Mutations in a minibinder against a microbial collagenase

The target is Microbial collagenase, from Pentapetalae; the sequence shown may be one domain of it.

Target sequence: MGSQTTFCDMLSCSSSSLCFVVLKTSSPKTKTTLRPSSSNFAFQTPPPLQVKPTNTHSLKPTYPYFLRRFSRTKTRATLDEKEQSATPLLEQDEQQQQQPSREVEESVELLKKAAKSRRVAAEEILSAFSVIEKAKIDPSGFLDTLGGSKSPGRTWMLIFTAEKENKGGRYFPITAIQRFDATAKRIENGVYLGPIGCLTFEGRISWKKRILAFIFECIRIKIGPWNPLQISLGQKEDREPSTKDPFFIWFYVDEEIAVARGKSGGTAFWCRCHRVTI

Starting binder, a minibinder of 72 residues: MSKEELFKLFEEIFEDFSKENGVNDEFKKLFKKAFKEFEKRFKDINPSEFFRILSLLLFLFFLFYQFFFFFS

Structure prediction before any mutation:
Amino acid sequence: MGSQTTFCDMLSCSSSSLCFVVLKTSSPKTKTTLRPSSSNFAFQTPPPLQVKPTNTHSLKPTYPYFLRRFSRTKTRATLDEKEQSATPLLEQDEQQQQQPSREVEESVELLKKAAKSRRVAAEEILSAFSVIEKAKIDPSGFLDTLGGSKSPGRTWMLIFTAEKENKGGRYFPITAIQRFDATAKRIENGVYLGPIGCLTFEGRISWKKRILAFIFECIRIKIGPWNPLQISLGQKEDREPSTKDPFFIWFYVDEEIAVARGKSGGTAFWCRCHRVTI
Amino acid sequence: MSKEELFKLFEEIFEDFSKENGVNDEFKKLFKKAFKEFEKRFKDINPSEFFRILSLLLFLFFLFYQFFFFFS
Repeated sequence: MGSQTTFCDMLSCSSSSLCFVVLKTSSPKTKTTLRPSSSNFAFQTPPPLQVKPTNTHSLKPTYPYFLRRFSRTKTRATLDEKEQSATPLLEQDEQQQQQPSREVEESVELLKKAAKSRRVAAEEILSAFSVIEKAKIDPSGFLDTLGGSKSPGRTWMLIFTAEKENKGGRYFPITAIQRFDATAKRIENGVYLGPIGCLTFEGRISWKKRILAFIFECIRIKIGPWNPLQISLGQKEDREPSTKDPFFIWFYVDEEIAVARGKSGGTAFWCRCHRVTI
Repeated sequence: MSKEELFKLFEEIFEDFSKENGVNDEFKKLFKKAFKEFEKRFKDINPSEFFRILSLLLFLFFLFYQFFFFFS
């Protein structure tokens, strides 16, 4: 039964105050019994409407070249000492050194699958985050891949967020999109509710190694049929964003997904997406 | 309820939310600035529409705060 309550669609939030706020504003009387003590987010948020499923025909698993590399290993001249004598530990190190470990490649592919299907279990995603974080993948090129080579840059949809220390997580229930512009050094963060409205914040970024920090400079609010409202947050002295400001620590970025930890300590991943049009 | 009463009610609700959730001062400033500009832009609409739009604005900010909290 799709029972409709105007504010029930907004009731599922991570904050009990938000639920109380919605009920408080929709009714003159105070309804304190509806506060959720540990309420979850809305599970059935409107689906992200702008995400075109990436057609992955050309992305089918490249089984052949993974396995072909494996089939050619193991030729150690002479040494086999026949067997083992000693410490064959070197071969274990060699695998790690030559290419991303198999665990990392499998973790990245699992995240790509999760972005498309949204049916990968949270525990598997959390495990993939741990593998990728430990791998310390070289961040050279992350900013260029995140932000592209031309304005207005590239856009990324948030797929899944984890709590600190990967203690739990969930698929993000609303359309939250970030745009990074590497050339102009800009960031735009937004939440989108389709034709109902959207809220975006835009500002400047800095990048050091794998840390992207940012300071917001304006807010844009779109509500229903009304013209957008844009609010300048004021130009203060132009200091560069630093770790005193909001920031991300990026652990992995490629053309399809990106993985980072926010200043709050939670890890999340994004999928490349088209720009949202209103 | 008048639009002025509604505006004060929403400010109070936001303040209560901020206290319960430890909302940082930077986000409070962003919200208050936006709320002020919202009041100016929509001062000529009727109270019923004002209530709906104000509720949506507050809801968008709470959603954005969940997103913003992740990296702040």

Every structure and every binding outcome below is a computer prediction; none was measured in a laboratory.

Step 1. Comment on whether L63F/F64L, made in the starting binder, favours or disfavours binding to the target.

Result: It is predicted to disfavour binding, by a large margin, so the starting binder remains the best design so far. Both positions are on the binder's third helix. Leu63 packs against the target's Ile174 and Leu193, while Phe64 covers Asn189, Val191, Leu199, Phe201 and Phe216. The model gives no trustworthy placement for the swapped pair, so their new contacts are unknown. One possible reason is that Leu64 offers less surface than Phe to this broad, mostly nonpolar patch, but the two mutations are not separated.

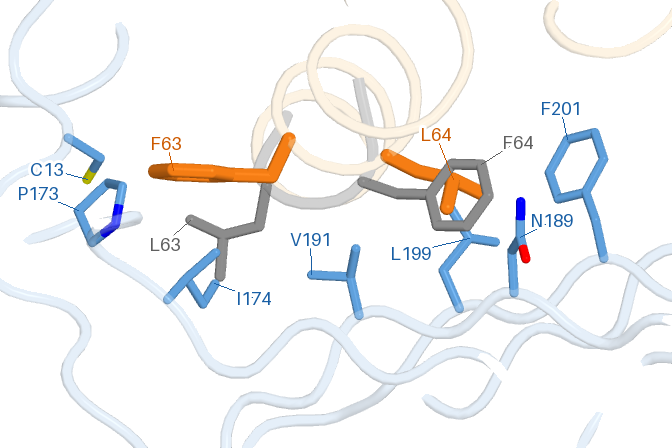
L63F/F64L with target residues including Ile174, Asn189, Val191, Leu199 and Phe201; the old side chains are gray, the new ones orange and the target's residues blue. In every panel, a dashed line is a polar contact in that particular model; some don't hold up in repeat predictions, and the text doesn't count them.

Step 2. I'm curious whether A34F/F69H leaves the target bound more firmly than the best design so far does, and would appreciate your insight.

Result: No, less firmly, according to the prediction, and neither mutation is kept. Ala34, on the binder's second helix, only grazes the target's Ile221 and Ile231. Phe69, on the third helix, has a similarly marginal contact with Ser264. The mutant's pose is too uncertain to say what Phe34 or His69 touches. Phe is much larger than Ala, so crowding at position 34 may contribute, though the change at position 69 could matter as well.

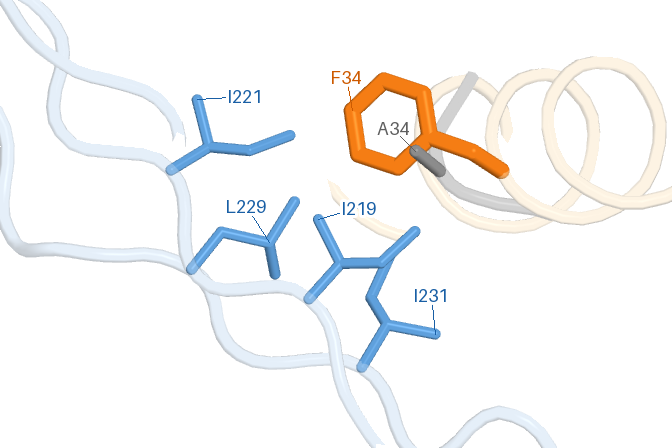
A34F with the target's Ile219, Ile221, Leu229 and Ile231.

Step 3. State whether K33Q/F64I is favourable or unfavourable for binding.

Result: Unfavourable, with a large predicted drop; the starting binder is still the best design so far. Lys33, on the second helix, packs on the target's Ile231, and its side chain hydrogen-bonds to the backbone of Ser232. Phe64 makes the broad contact described in step 1. Again, the predicted pose is too unsure to supply new contacts. Gln33 loses the positive charge of Lys, and Ile64 loses the aromatic ring of Phe; either loss might hurt, and this pair cannot tell them apart.

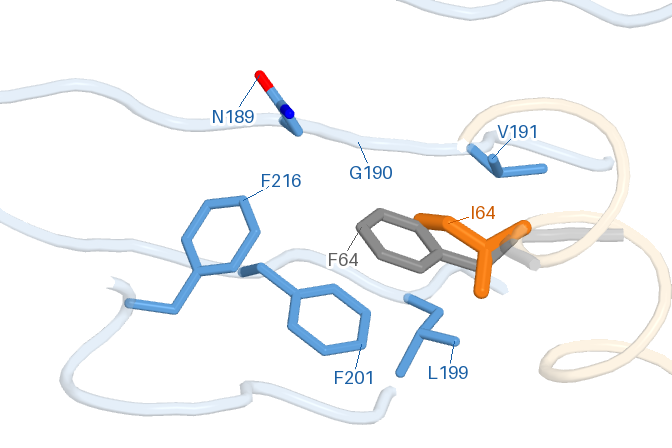
F64I with target residues including Asn189, Val191, Leu199, Phe201 and Phe216.

Step 4. What happens to binding in the L9Y/F64Q variant?

Result: It likely goes up, a plain predicted improvement, and both mutations are carried forward in the new best design so far. Position 9, on the first helix, has no steady target contact before or after. At position 64, the Gln side chain hydrogen-bonds to the backbone of the target's Asn189 and Leu199 while still packing on Val191, Leu199 and Phe201. Those hydrogen bonds, which Phe cannot make, may help explain the gain. The binder also shifts, however, and L9Y was not tested alone.

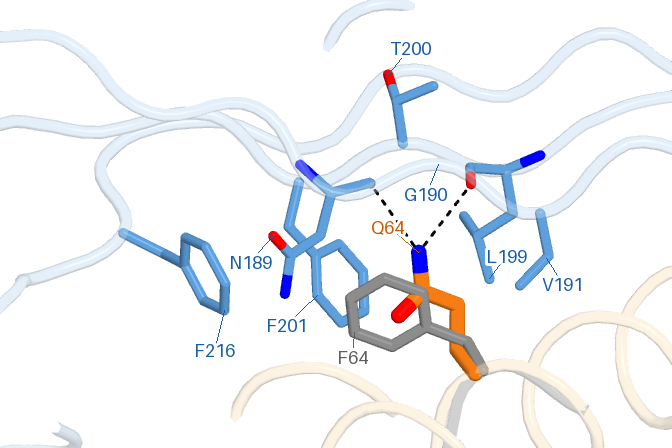
F64Q with target residues including Asn189, Val191, Leu199, Phe201 and Phe216.

Step 5. Comment on whether L60F/F71Y favours or disfavours binding to the target.

Result: It disfavours binding, and the predicted loss is large, so Leu60 and Phe71 stay. Both lie on the third helix. Phe60 keeps Leu60's contacts with the target's Leu193, Cys198 and Leu199, and adds Val191, Ile196 and Gly197. Phe71 packs on Phe248, Gly262 and Ala268; Tyr71 instead hydrogen-bonds to Asn189 and packs on Phe214, Phe216, Pro246 and Phe248. On paper the mutant touches more of the target, so the contacts do not explain the fall.

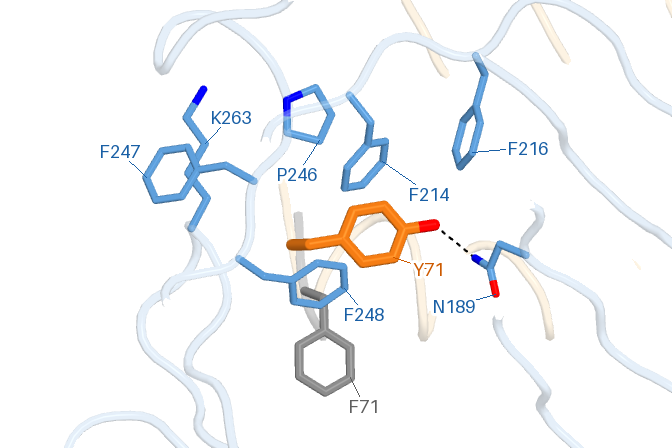
F71Y with target residues including Asn189, Phe214, Phe216, Pro246 and Phe248.

Step 6. I'd appreciate your insight on another pair: does E49F/S72Y leave the target bound more firmly than the best design so far does?

Result: No, less firmly, the model suggests, and neither mutation is adopted. Glu49, near the start of the third helix, has only a fleeting contact with the target's Trp226, and Phe49 has no steady one. Ser72, in the loop at the binder's end, packs on Pro246, as does Tyr72. Elsewhere, binder Phe27 loses Phe201 and Lys33 loses Leu233. These lost nonpolar contacts may account for part of the drop, but not for which mutation caused it.

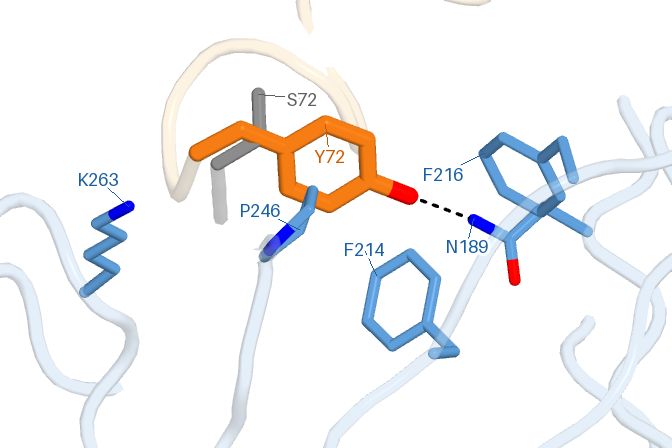
S72Y with the target's Asn189, Phe214, Phe216, Pro246 and Lys263.

Step 7. State whether I13T/F42W is favourable or unfavourable for binding.

Result: Unfavourable, by a plain predicted margin, so Ile13 and Phe42 are retained. Ile13, on the first helix, packs on the target's Thr25; Thr13 packs on Lys24 instead. Phe42, on the second helix, packs on Trp226, and Trp42 keeps that contact and adds Leu229. As the pose shifts, the binder's Lys33, Phe38 and Ile45 lose contacts with Ile231, Ile223 and Trp226 respectively. Trp is bulkier than Phe, so it may push neighbours out of place, though the Thr could share the blame.

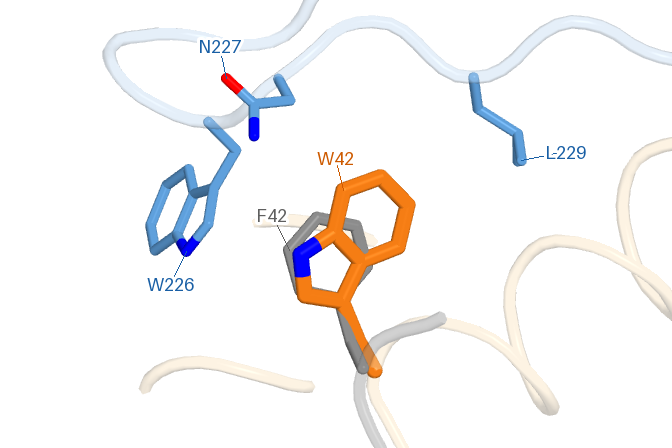
F42W with the target's Trp226, Asn227 and Leu229.

Step 8. What happens to binding in the F38Y/Q64V variant?

Result: It likely goes down, and by a lot, so Phe38 and Gln64 stay in the best design so far. On the second helix, Tyr38 keeps Phe38's packing on the target's Ile221 and Ile223 and adds Leu229. On the third, Val64 still packs on Val191, Leu199 and Phe201 but loses Gln64's hydrogen bonds to the backbone of Asn189 and Leu199. Val has no polar group in its side chain to replace them, which plausibly contributes to the loss, although F38Y was changed at the same time.

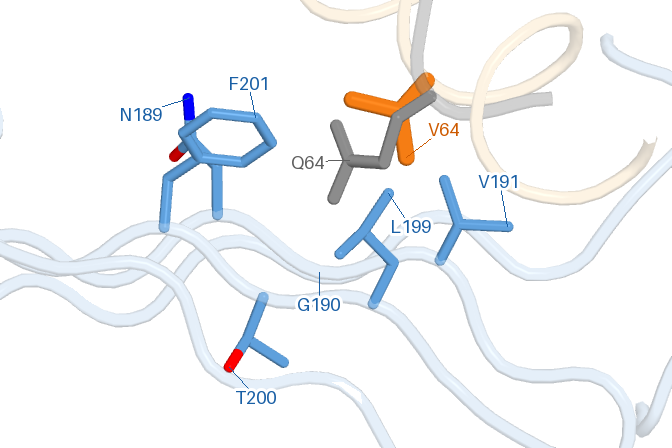
Q64V with target residues including Asn189, Val191, Leu199 and Phe201.

Step 9. Comment on whether E49D/F70P favours or disfavours binding to the target.

Result: It is expected to disfavour binding, a plain loss, and both positions keep their earlier residues. Asp49 lacks even the slight touch on the target's Trp226 that Glu49 has. Phe70, near the end of the third helix, packs on Gly266, and its backbone hydrogen-bonds to Ser264. Pro70 keeps the backbone hydrogen bond but not the packing. The missing aromatic ring is a likely contributor, though the pose also shifts and the pair was not split.

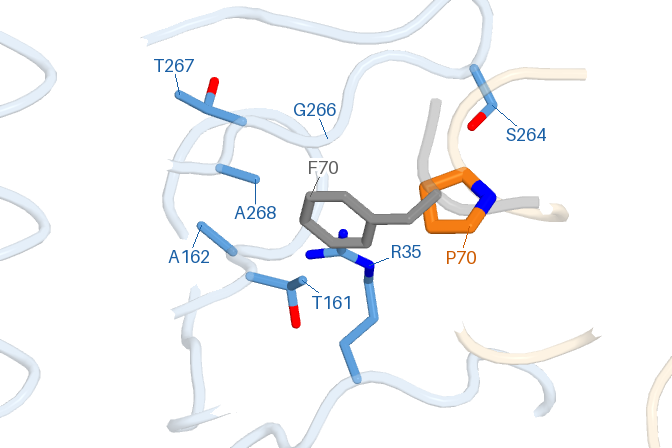
F70P with target residues including Ser264, Gly266, Thr267 and Ala268.

Step 10. I'm curious about F51Y/L56V: does it leave the target bound more firmly than the best design so far does?

Result: Yes, more firmly, by a plain predicted margin, and both mutations join the best design so far. They sit on the third helix. Neither Phe51 nor Tyr51 has a steady target contact, and Val56 packs on the target's Ile196 and Ile223 just as Leu56 did. With a small shift in pose, the Lys33 side chain gains a hydrogen bond to the backbone of Ser232 and Leu60 gains Gly197, while Lys33 loses Leu233 and Ile53 loses Ile223. Val is smaller yet still nonpolar, so it suits the two isoleucines, but the contacts do not clearly explain the gain.

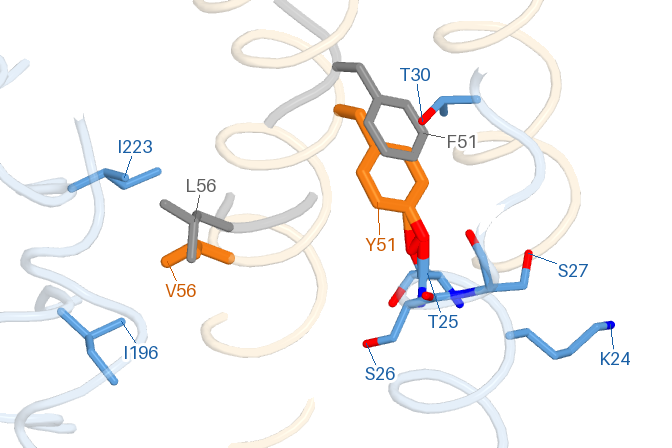
F51Y/L56V with target residues including Lys24, Thr25, Ile196 and Ile223.

Step 11. State whether L57N/Y65H is favourable or unfavourable for binding.

Result: Unfavourable, a plain predicted loss, so Leu57 and Tyr65 remain. Leu57, on the third helix, packs on the target's Ile221, whereas Asn57 merely brushes Ile221 and Ile223. Position 65 has no steady target contact either way. The mutant does gain contacts elsewhere, including a salt bridge from binder Asp16 to Lys24 and a hydrogen bond from Asn21 to Ser17, yet it still ranks lower. A polar Asn facing isoleucines is a plausible reason.

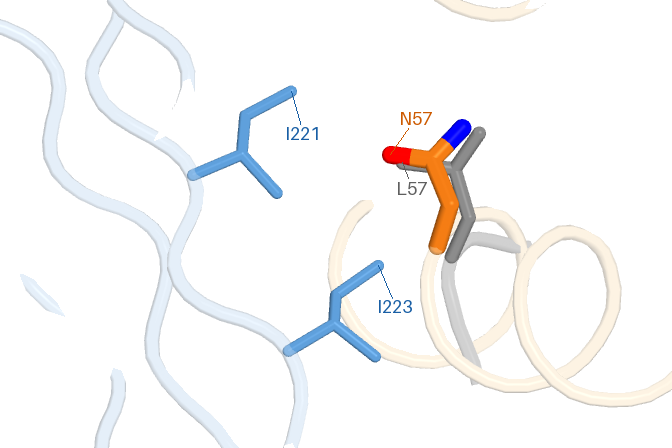
L57N with the target's Ile221 and Ile223.

Step 12. What happens to binding in the F67A/F71I variant?

Result: It likely goes up, plainly, and both mutations enter the new best design so far. Both are on the third helix. Phe67 packs on the target's Leu158, Ala176, Gln178, Asn189 and Val191; Ala67 touches only Phe172. Phe71 packs on Asn189, Phe214, Phe216, Pro246 and Phe248, while Ile71 packs on Phe248, Gly266 and Thr267, with backbone hydrogen bonds to Lys263 and Ser264. Nearby, Gln66 gains a hydrogen bond to Ser15, and Phe68 gains Ala176 and Ile177. The smaller Ala67 may leave room for this rearrangement, but the two mutations' shares are unknown.

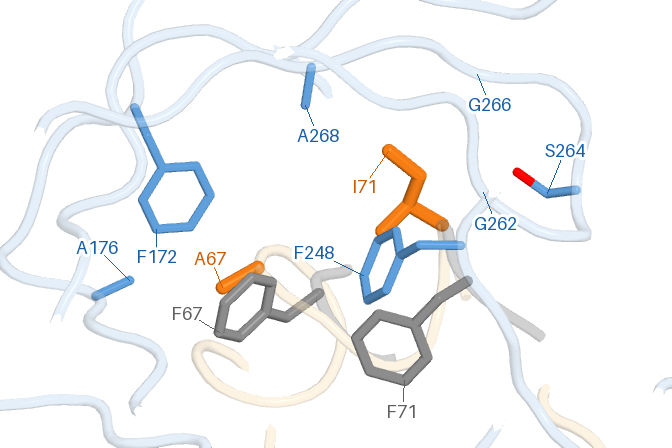
F67A/F71I with target residues including Phe172, Ala176, Phe248, Ser264 and Gly266.

Step 13. Comment on whether A34Y/F42W favours or disfavours binding to the target.

Result: It disfavours binding, with a large predicted drop, so Ala34 and Phe42 are kept. On the second helix, Tyr34 packs on the target's Ile219, Ile221 and Ile231, where Ala34 barely reached. Trp42 packs on Leu229 but gives up Phe42's contact with Trp226. The pose moves, and Lys33 loses Ile231, Gln66 loses its hydrogen bond to Ser15, and Ile71 loses Thr267. Two larger side chains on one helix may force this shift, at a cost greater than the new packing repays.

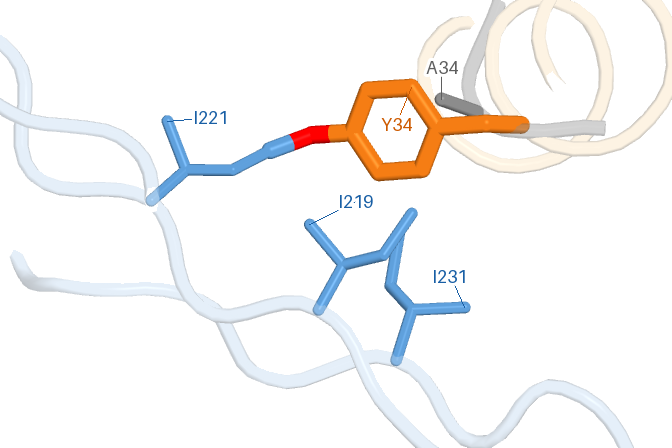
A34Y with the target's Ile219, Ile221 and Ile231, the old binder laid onto the new pose.

Step 14. Does L63A/Q66E leave the target bound more firmly than the best design so far does? I would value your insight.

Result: Neither more nor less firmly; the prediction is about level, and the mutations are not carried forward. On the third helix, Leu63 packs on the target's Ile174, Val191 and Leu193, and Ala63 keeps only Val191. Gln66 hydrogen-bonds to Ser15 and packs on Leu18 and Phe172; Glu66 keeps Phe172 and forms a salt bridge with Arg170. The opposite charges of Glu and Arg may offset what is lost elsewhere, but the pair does not show this directly.

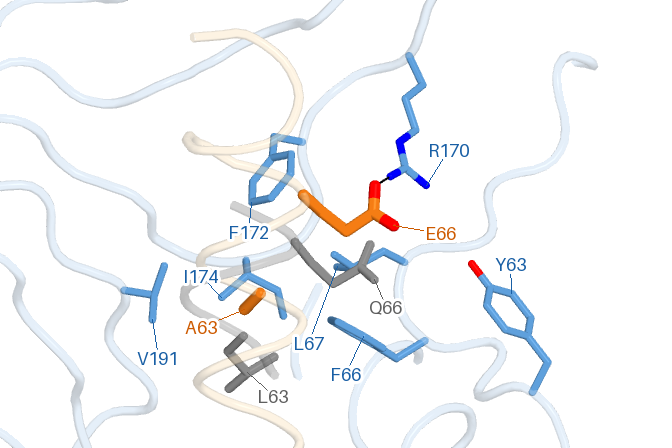
L63A/Q66E with target residues including Arg170, Phe172, Ile174 and Val191.

The overall best is the design from step 12, which carries L9Y/F64Q, F51Y/L56V and F67A/F71I. It is predicted to bind far better than the starting binder.

Final design: MSKEELFKYFEEIFEDFSKENGVNDEFKKLFKKAFKEFEKRFKDINPSEFYRILSVLLFLFFLQYQAFFFIS

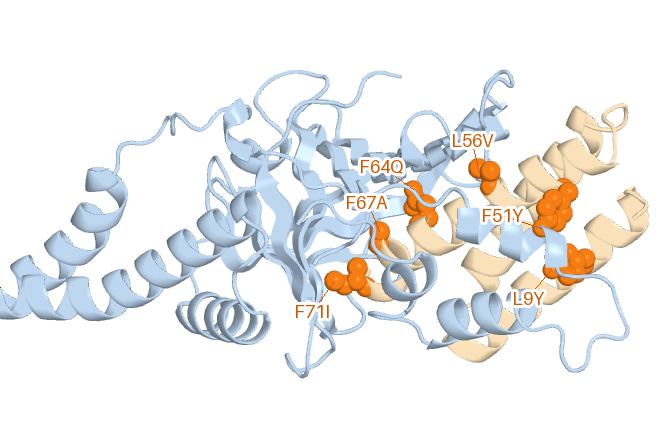
The whole final complex, with the target pale blue, the binder pale orange and the side chains that differ from the start shown as orange spheres.

What does this target want from a binder? The predictions favor a third helix that lays nonpolar side chains across the target's strands. Leu57 and Val56 meet isoleucines, Leu60 and Phe61 cover the area around Leu199, and Phe68 reaches Ala176 and Ile177. Asn at position 57 came with a loss, so a nonpolar residue looks safer there. Position 64 is the exception: Gln, which can pack and also hydrogen-bond to the target's backbone, appeared in a better design, while Leu, Ile and Val each came with a large drop. Every one of those changes had a partner, so the lesson is strong but not isolated.

On the second helix, the predictions favor a small residue at position 34 and Phe at 42, facing Trp226. Phe or Tyr at 34, and Trp at 42 in both trials, accompanied losses. Lys33 is worth keeping for its contacts with Ile231 and the backbone of Ser232, though its one replacement was tested beside a change at 64.

Near the binder's end, Ala67 with Ile71 did well together, while Tyr71 and Pro70 appeared in weaker designs. Position 66 seems to tolerate Gln or Glu, at least when Glu is paired with Ala63. Above all, avoid judging a mutation by its added contacts alone: bulkier side chains at 34, 42 and 60 gained some, yet the designs carrying them were predicted to bind less well.